Scientist: The target is a RelE/ParE family toxin from a type II toxin-antitoxin system in Flavobacteriales, and the binder is a 67-residue minibinder.

Target sequence: MTYNLVILPQAQDEIHKAFEYYQHLSASALTNFDKQLEQVYHNLETNPFYQIRYKHLRAIPFKSFPFLVFFDVDQENYIIYIYSLFHTSQDPSKYPIR

Starting binder: QYYLTYAESRKIFALKIRIAIVEFMLKNSKGLSEEMKKALEARLAALEKELKEAEEQVKRRAAAEAQ

Co-folded model of the target and the binder:
């Protein structure tokens, strides 16, 4: 059984903002960002039990980009809720609130 | 506001990437023939239409779930 990912509105907005940023840097930066995002989703589908980092939320880092993905696991229903794409240079007081 | 499933998100994001690439090619179009520029503009319009349709499909799914 694999987990189904659901991207919540805050994460959608933050992914869009990252898209806008890398689009204006270069086509290769944008495609590399997308590849890293896909890798994060794949890792979560395979094993989502990363360390809880903020309240009930777990986090997984991008490898080559300055982001954490905050998410929650509904193990009973096999759903992963993607809450936020958080830029690691931001103040921790701005971590997502459920 | 509605959530996206993984499949919905990947489809929409892939379309946005293709649009961004075509827009980049048009912006850097020095030396391209007028035929090539028009082909890229037609490709861009087609991609924008596909994106709108994909977004409308999400709205329809969300409306169905609210019932």

What does the site look like?

Colleague: The target offers a strand, Leu5 to Ile7, beside a helical surface where hydrophobic Ile15, Phe19, Leu30, Phe33 and Leu37 lie near acidic Asp34 and Glu38. The binder's opening loop runs along that strand, with backbone hydrogen bonds from binder Leu4 and Tyr6 to target Ile7 and Leu5. Its first helix covers the helical surface. All structures and binding effects here are computed, not measured, and may be mistaken.

Scientist: Each variant is compared with the parent, the best design so far. What does Leu4→Phe do in the binder's loop?

Colleague: Predicted binding is essentially unchanged, so the parent stays. Like leucine, phenylalanine keeps the backbone bond to target Ile7 and touches Gln12, and it adds packing against Ile7 and Pro9. Elsewhere, contacts come and go: binder Ser9 gains a hydrogen bond to target Gln12 while Tyr2 loses one. The gains and losses may cancel.

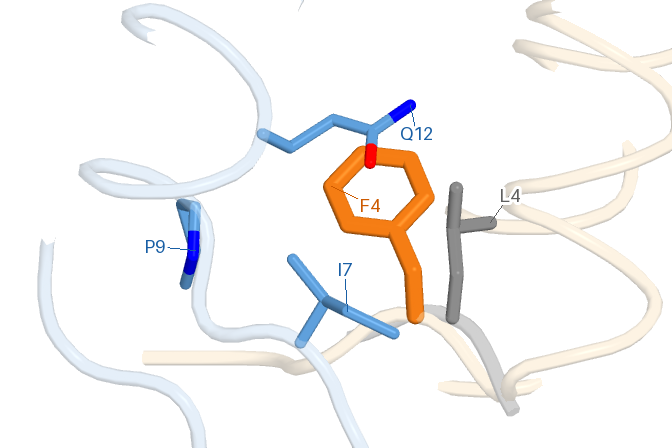
Leu4→Phe is shown with target Ile7, Pro9 and Gln12, with the old side chain gray, the new one orange and target residues blue. Throughout, dashed lines are the polar contacts of just the one model drawn; the description keeps to bonds found in a majority of the models.

Scientist: And Thr5→Trp, next along the loop?

Colleague: The modelled interaction gets much weaker, and the variant has no reliable placement on the target. Threonine only grazes target Leu5 and Ile7, so lost contacts explain little. Perhaps the bulky indole disturbs the backbone pairing on either side.

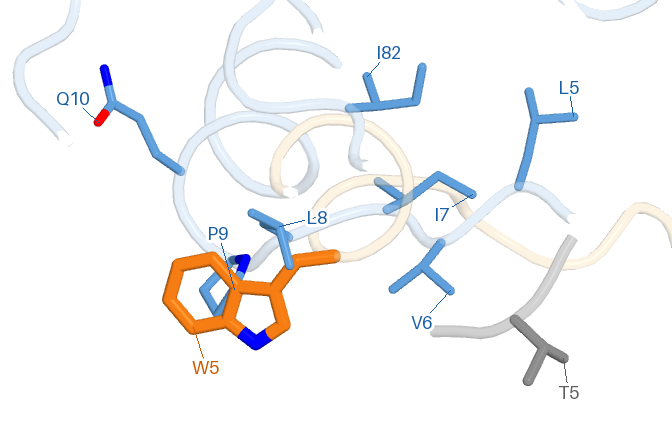
Thr5→Trp is overlaid on the parent's pose, near target Leu5, Val6 and Ile7.

Scientist: What about Leu4→Asp + Tyr6→Leu + Arg10→Leu?

Colleague: Predicted binding is greatly reduced, with no trustworthy bound structure. In the parent, binder Leu4 rests against target Gln12, Tyr6 against Tyr41, and Arg10 forms salt bridges with Asp34 and Glu38. Leucine cannot make those bridges, and aspartate brings another negative charge, but the blame cannot be divided among three replacements.

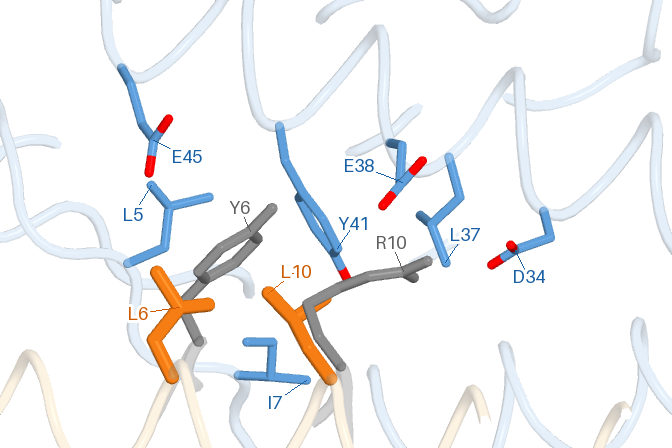
Arg10→Leu and Tyr6→Leu are overlaid on the parent's pose, with target Asp34, Glu38 and Tyr41.

Scientist: How does Tyr2→His + Tyr3→Leu + Ser9→Ile fare?

Colleague: The predicted effect is strongly negative, and the binding geometry becomes uncertain. The parent's Tyr2 makes a backbone hydrogen bond to target Gln12, Tyr3 lies against Val6, and Ser9, in the first helix, touches Ile7. Losing the loop's aromatic rings could matter, as could a branched side chain at position 9.

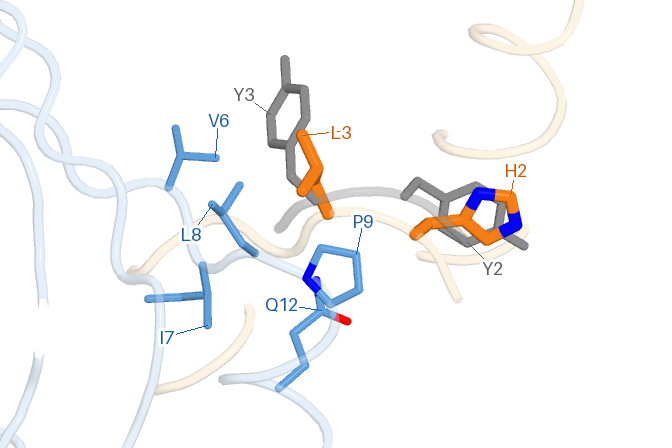
Tyr3→Leu and Tyr2→His appear beside target Val6, Pro9 and Gln12.

Scientist: Suppose the only replacement is Tyr6→Phe.

Colleague: Predicted binding is reduced, and the complex is no longer modelled with confidence. Tyr6, at the start of the binder's helix, bonds to target Leu5 through its backbone and leans on Tyr41. Phenylalanine could do both in principle. The result suggests the hydroxyl matters, though these contacts do not show why.

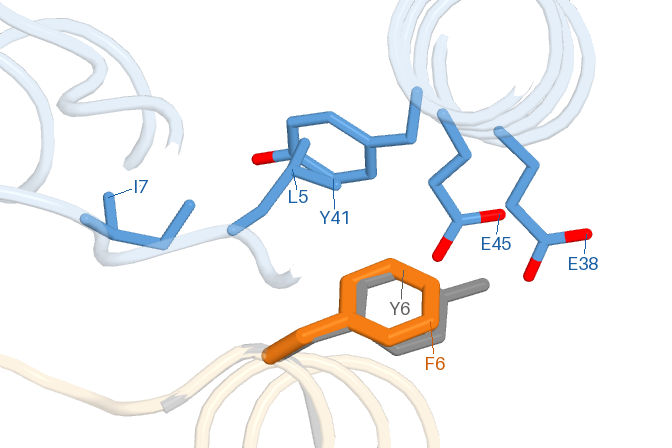
Tyr6→Phe is shown among target Leu5, Glu38 and Tyr41.

Scientist: What comes of Tyr2→Trp + Tyr3→Gln + Lys16→Ile?

Colleague: A much weaker modelled interaction, without a dependable pose. Glutamine replaces the ring that covers target Val6, tryptophan adds bulk near Gln12, and isoleucine shortens the helical side chain that lies against Phe19. Any of them could contribute.

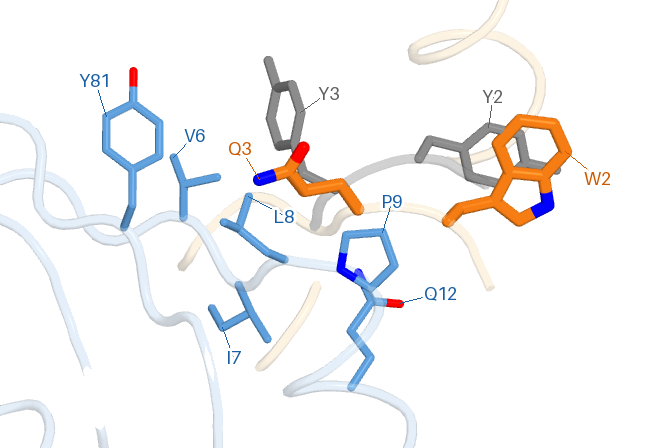
Tyr3→Gln and Tyr2→Trp are superimposed on the parent's pose, near target Val6, Pro9 and Gln12.

Scientist: Further along the helix, what does Ala20→Gln do?

Colleague: Predicted binding falls sharply, and no convincing arrangement emerges. The alanine's methyl sits against target Phe19 and Gln23. The helices probably approach too closely here for a longer, polar side chain.

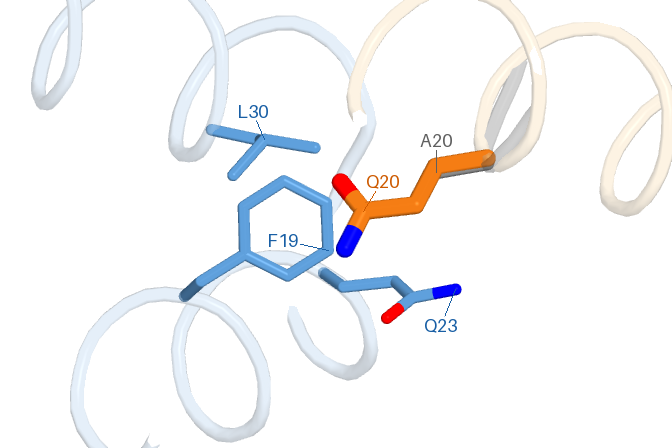
Ala20→Gln is laid over the parent's pose, with target Phe19, Gln23 and Leu30.

Scientist: And Tyr3→Met + Tyr6→Gly + Ala20→Pro?

Colleague: The predicted effect is large and negative, with the binder's position left in doubt. The rings that meet target Val6 and Tyr41 are both gone. Glycine and proline also tend to destabilize helices, so the binder's own fold may suffer, but no single cause is isolated.

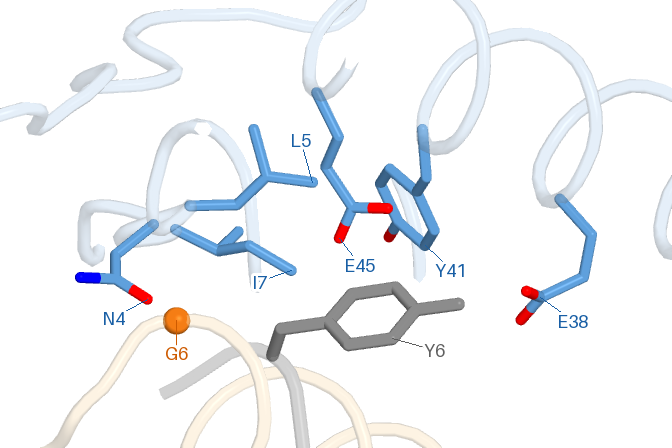
Tyr6→Gly is shown with target Leu5, Glu38 and Tyr41.

Scientist: What happens with Gln1→Ile + Tyr3→Arg + Phe13→Tyr?

Colleague: The modelled interaction gets weaker, and its geometry is unreliable. In the parent, Gln1 touches target Pro9, Tyr3 covers Val6, and Phe13 nestles among Ile15, Phe19, Phe33 and Asp34. A hydroxyl in that mostly hydrophobic pocket could be costly, but so could a charge beside Val6.

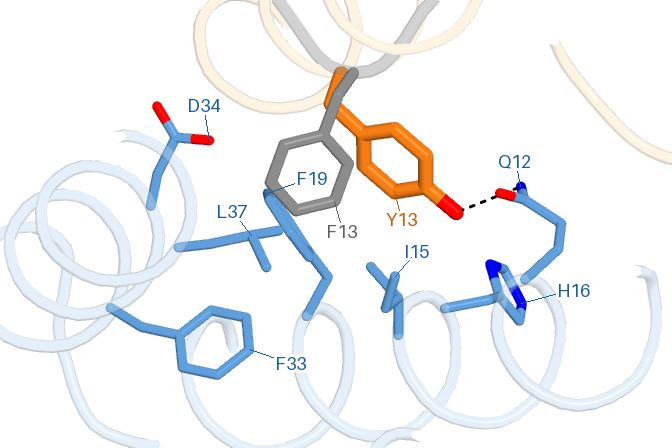
Phe13→Tyr appears among target Ile15, Phe19, Phe33 and Asp34.

Scientist: What about Phe13→Trp alone?

Colleague: Predicted binding is reduced, again without a credible pose. Tryptophan is aromatic and largely hydrophobic, so the likelier problem is shape: the pocket between target Ile15, Phe19 and Phe33 seems to fit a single ring better than a fused pair.

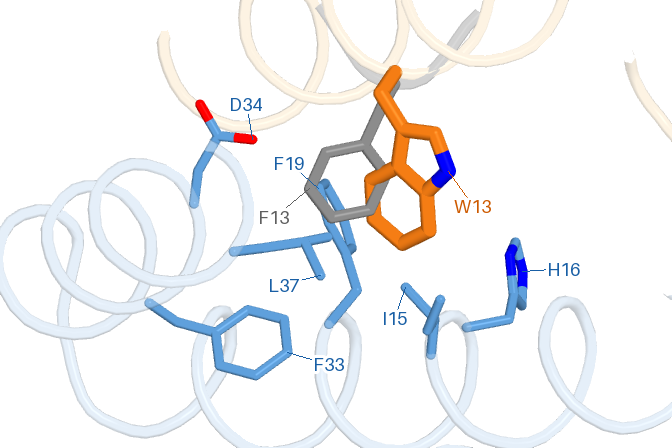
Phe13→Trp is shown with target Ile15, Phe19, Phe33 and Leu37.

Scientist: One helical turn on, how does Ile17→Phe do?

Colleague: The modelled interaction becomes far weaker, and the binder cannot be placed with confidence. Isoleucine fits between target Phe19, Leu30 and Asp34. A rigid ring may need more room than that space offers.

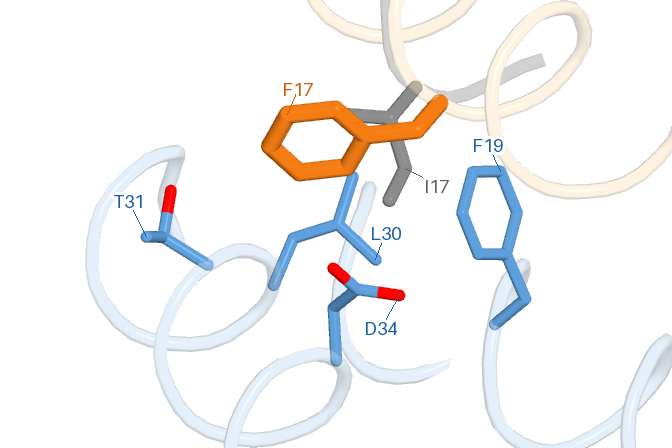
Ile17→Phe appears beside target Phe19, Leu30, Thr31 and Asp34.

Scientist: What is the effect of Gln1→Arg + Ser9→Thr + Arg10→Ala?

Colleague: Strongly negative in the prediction, with no settled pose. Alanine cannot reproduce binder Arg10's salt bridges to target Asp34 and Glu38 or its packing against Tyr41. Both variants lacking this arginine fare badly, which hints at its importance, though each carries other replacements.

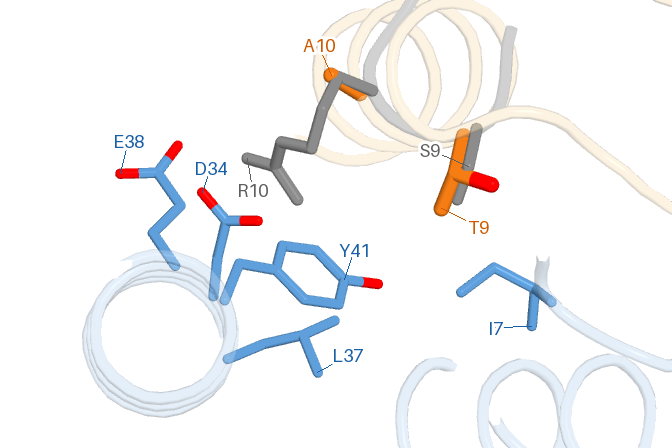
Arg10→Ala and Ser9→Thr are shown with target Ile7, Asp34, Glu38 and Tyr41.

Scientist: And Ser9→Arg by itself?

Colleague: Predicted binding is much reduced, and the bound arrangement is doubtful. The small serine touches target Ile7. Arginine would bring a charged group to that hydrophobic neighbourhood, where shedding its water is probably expensive.

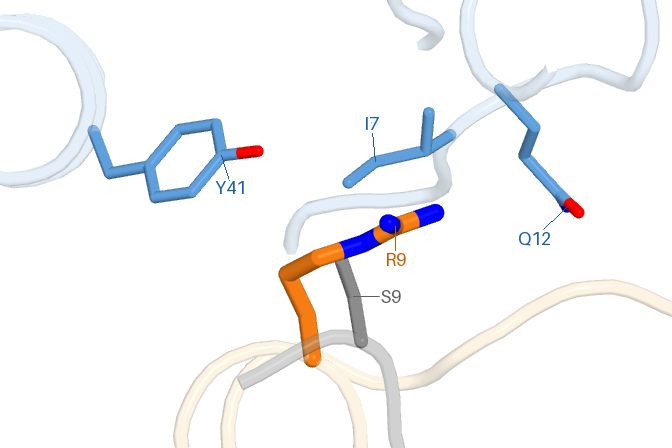
Ser9→Arg is shown near target Ile7, Gln12 and Tyr41.

Scientist: What about Ser9→Phe?

Colleague: Predicted binding is greatly improved, and this variant becomes the parent. Where serine reaches only target Ile7, phenylalanine contacts Ile7, Ile15 and Leu37, and binder Tyr6 now also packs against target Leu5. The ring appears to fill a hydrophobic hollow between the target's strand and helices. That would explain why arginine is unsuitable despite its length. Isoleucine and threonine may lack the reach or shape, but their accompanying replacements obscure that.

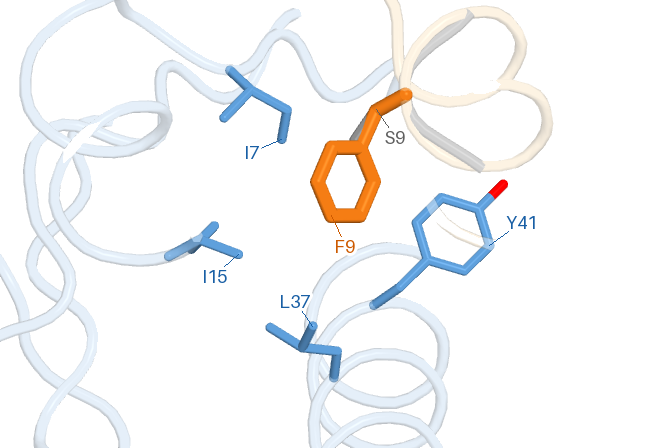
Ser9→Phe appears among target Ile7, Ile15, Leu37 and Tyr41.

Scientist: With Phe9 in place, what does Gln1→Glu + Tyr2→Arg + Lys16→Arg do?

Colleague: The modelled interaction gets weaker, so the parent is kept. Binder position 1 still only brushes target Pro9, and position 2 retains its backbone bond to Gln12. Arg16 stays against target Phe19 and adds a hydrogen bond to His16. These contacts do not explain the decline, but they show that an extra hydrogen bond guarantees nothing.

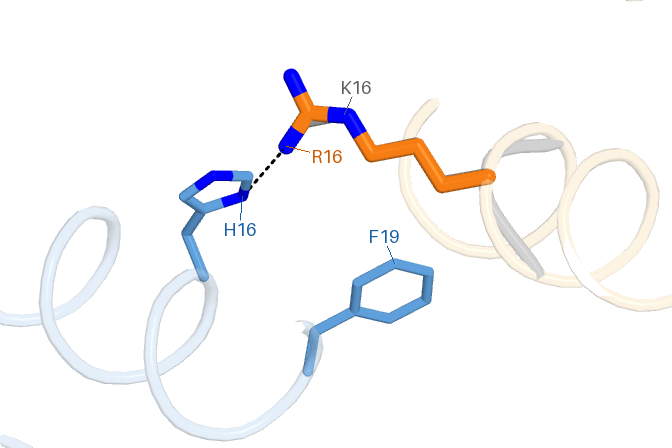
Lys16→Arg is shown with target His16 and Phe19.

Scientist: How about Ile17→Val + Ile21→Leu + Phe24→Ile, all in the first helix?

Colleague: The predicted effect is positive, and all three pass into the new parent. Valine keeps isoleucine's contacts with target Phe19, Leu30 and Asp34. Binder Ile21 only skims target Thr31, whereas leucine packs against Ala27 and Thr31. Ile24 also reaches Ala27, where phenylalanine has no lasting target contact, and binder Ala20 picks up contact with Phe19. Together these aliphatic side chains seem to seat the helix better, though none can be credited alone.

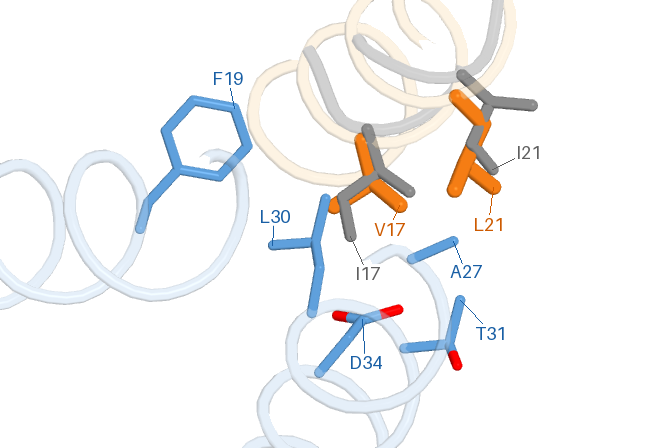
Ile17→Val and Ile21→Leu are shown with target Phe19, Ala27, Leu30 and Thr31.

Scientist: What does Lys16→Met do to that parent?

Colleague: It leaves predicted binding about the same and is not carried forward. Methionine keeps lysine's contact with target Phe19 and also touches His16. Lysine's charge therefore seems dispensable, with its hydrocarbon stretch probably doing the packing.

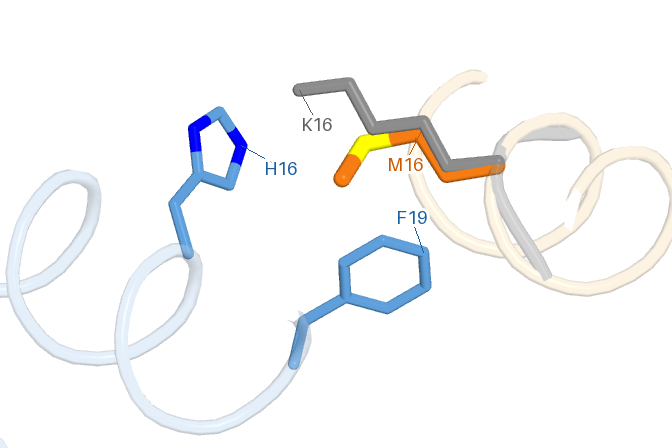
Lys16→Met appears beside target His16 and Phe19.

Scientist: And Phe13→Ile?

Colleague: Predicted binding is reduced, so phenylalanine stays. The ring touches target Ile15, Phe19, Phe33, Asp34 and Leu37, while isoleucine keeps only Phe19. Binder Arg10 also loses its salt bridge to Glu38, and Lys16 shifts from target Phe19 to His16. Isoleucine apparently underfills a pocket that tryptophan may overfill.

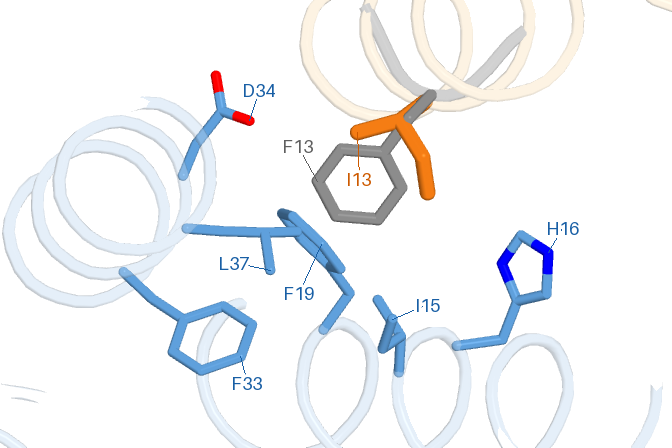
Phe13→Ile is shown among target Ile15, Phe19, Phe33, Asp34 and Leu37.

Scientist: Which design is best overall?

Colleague: The one carrying Ser9→Phe + Ile17→Val + Ile21→Leu + Phe24→Ile. Its predicted binding is far stronger than the starting binder's, and its interface is modelled with confidence.

Final binder: QYYLTYAEFRKIFALKVRIALVEIMLKNSKGLSEEMKKALEARLAALEKELKEAEEQVKRRAAAEAQ

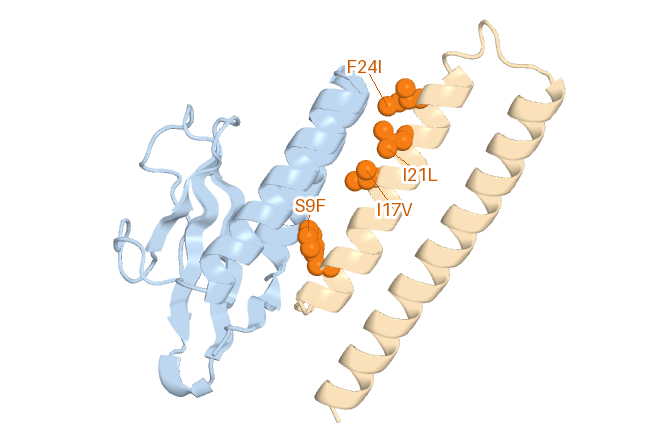
The whole final complex is shown with the target pale blue, the binder pale orange and side chains that differ from the start as orange spheres.

Scientist: So what does this target want from a binder?

Colleague: The predictions favor a hydrophobic core of phenylalanines at binder positions 9 and 13, the first against target Ile7 and Ile15, the second among Ile15, Phe19, Phe33 and Leu37. Beside it, they favor backbone pairing with the target strand through binder positions 4 and 6, tyrosine at 6 and, less certainly, arginine at 10 facing target Asp34 and Glu38. Further along the binder's helix, they favor compact valine or isoleucine at 17, alanine at 20, and the combination of Leu21 and Ile24 against target Ala27. Position 4 tolerates leucine or phenylalanine, and position 16 lysine or methionine.

The modelled results argue against extra bulk at binder positions 5, 17 and 20, a positive charge at 9, removing Tyr6's hydroxyl, and making the side chain at 13 either larger or smaller.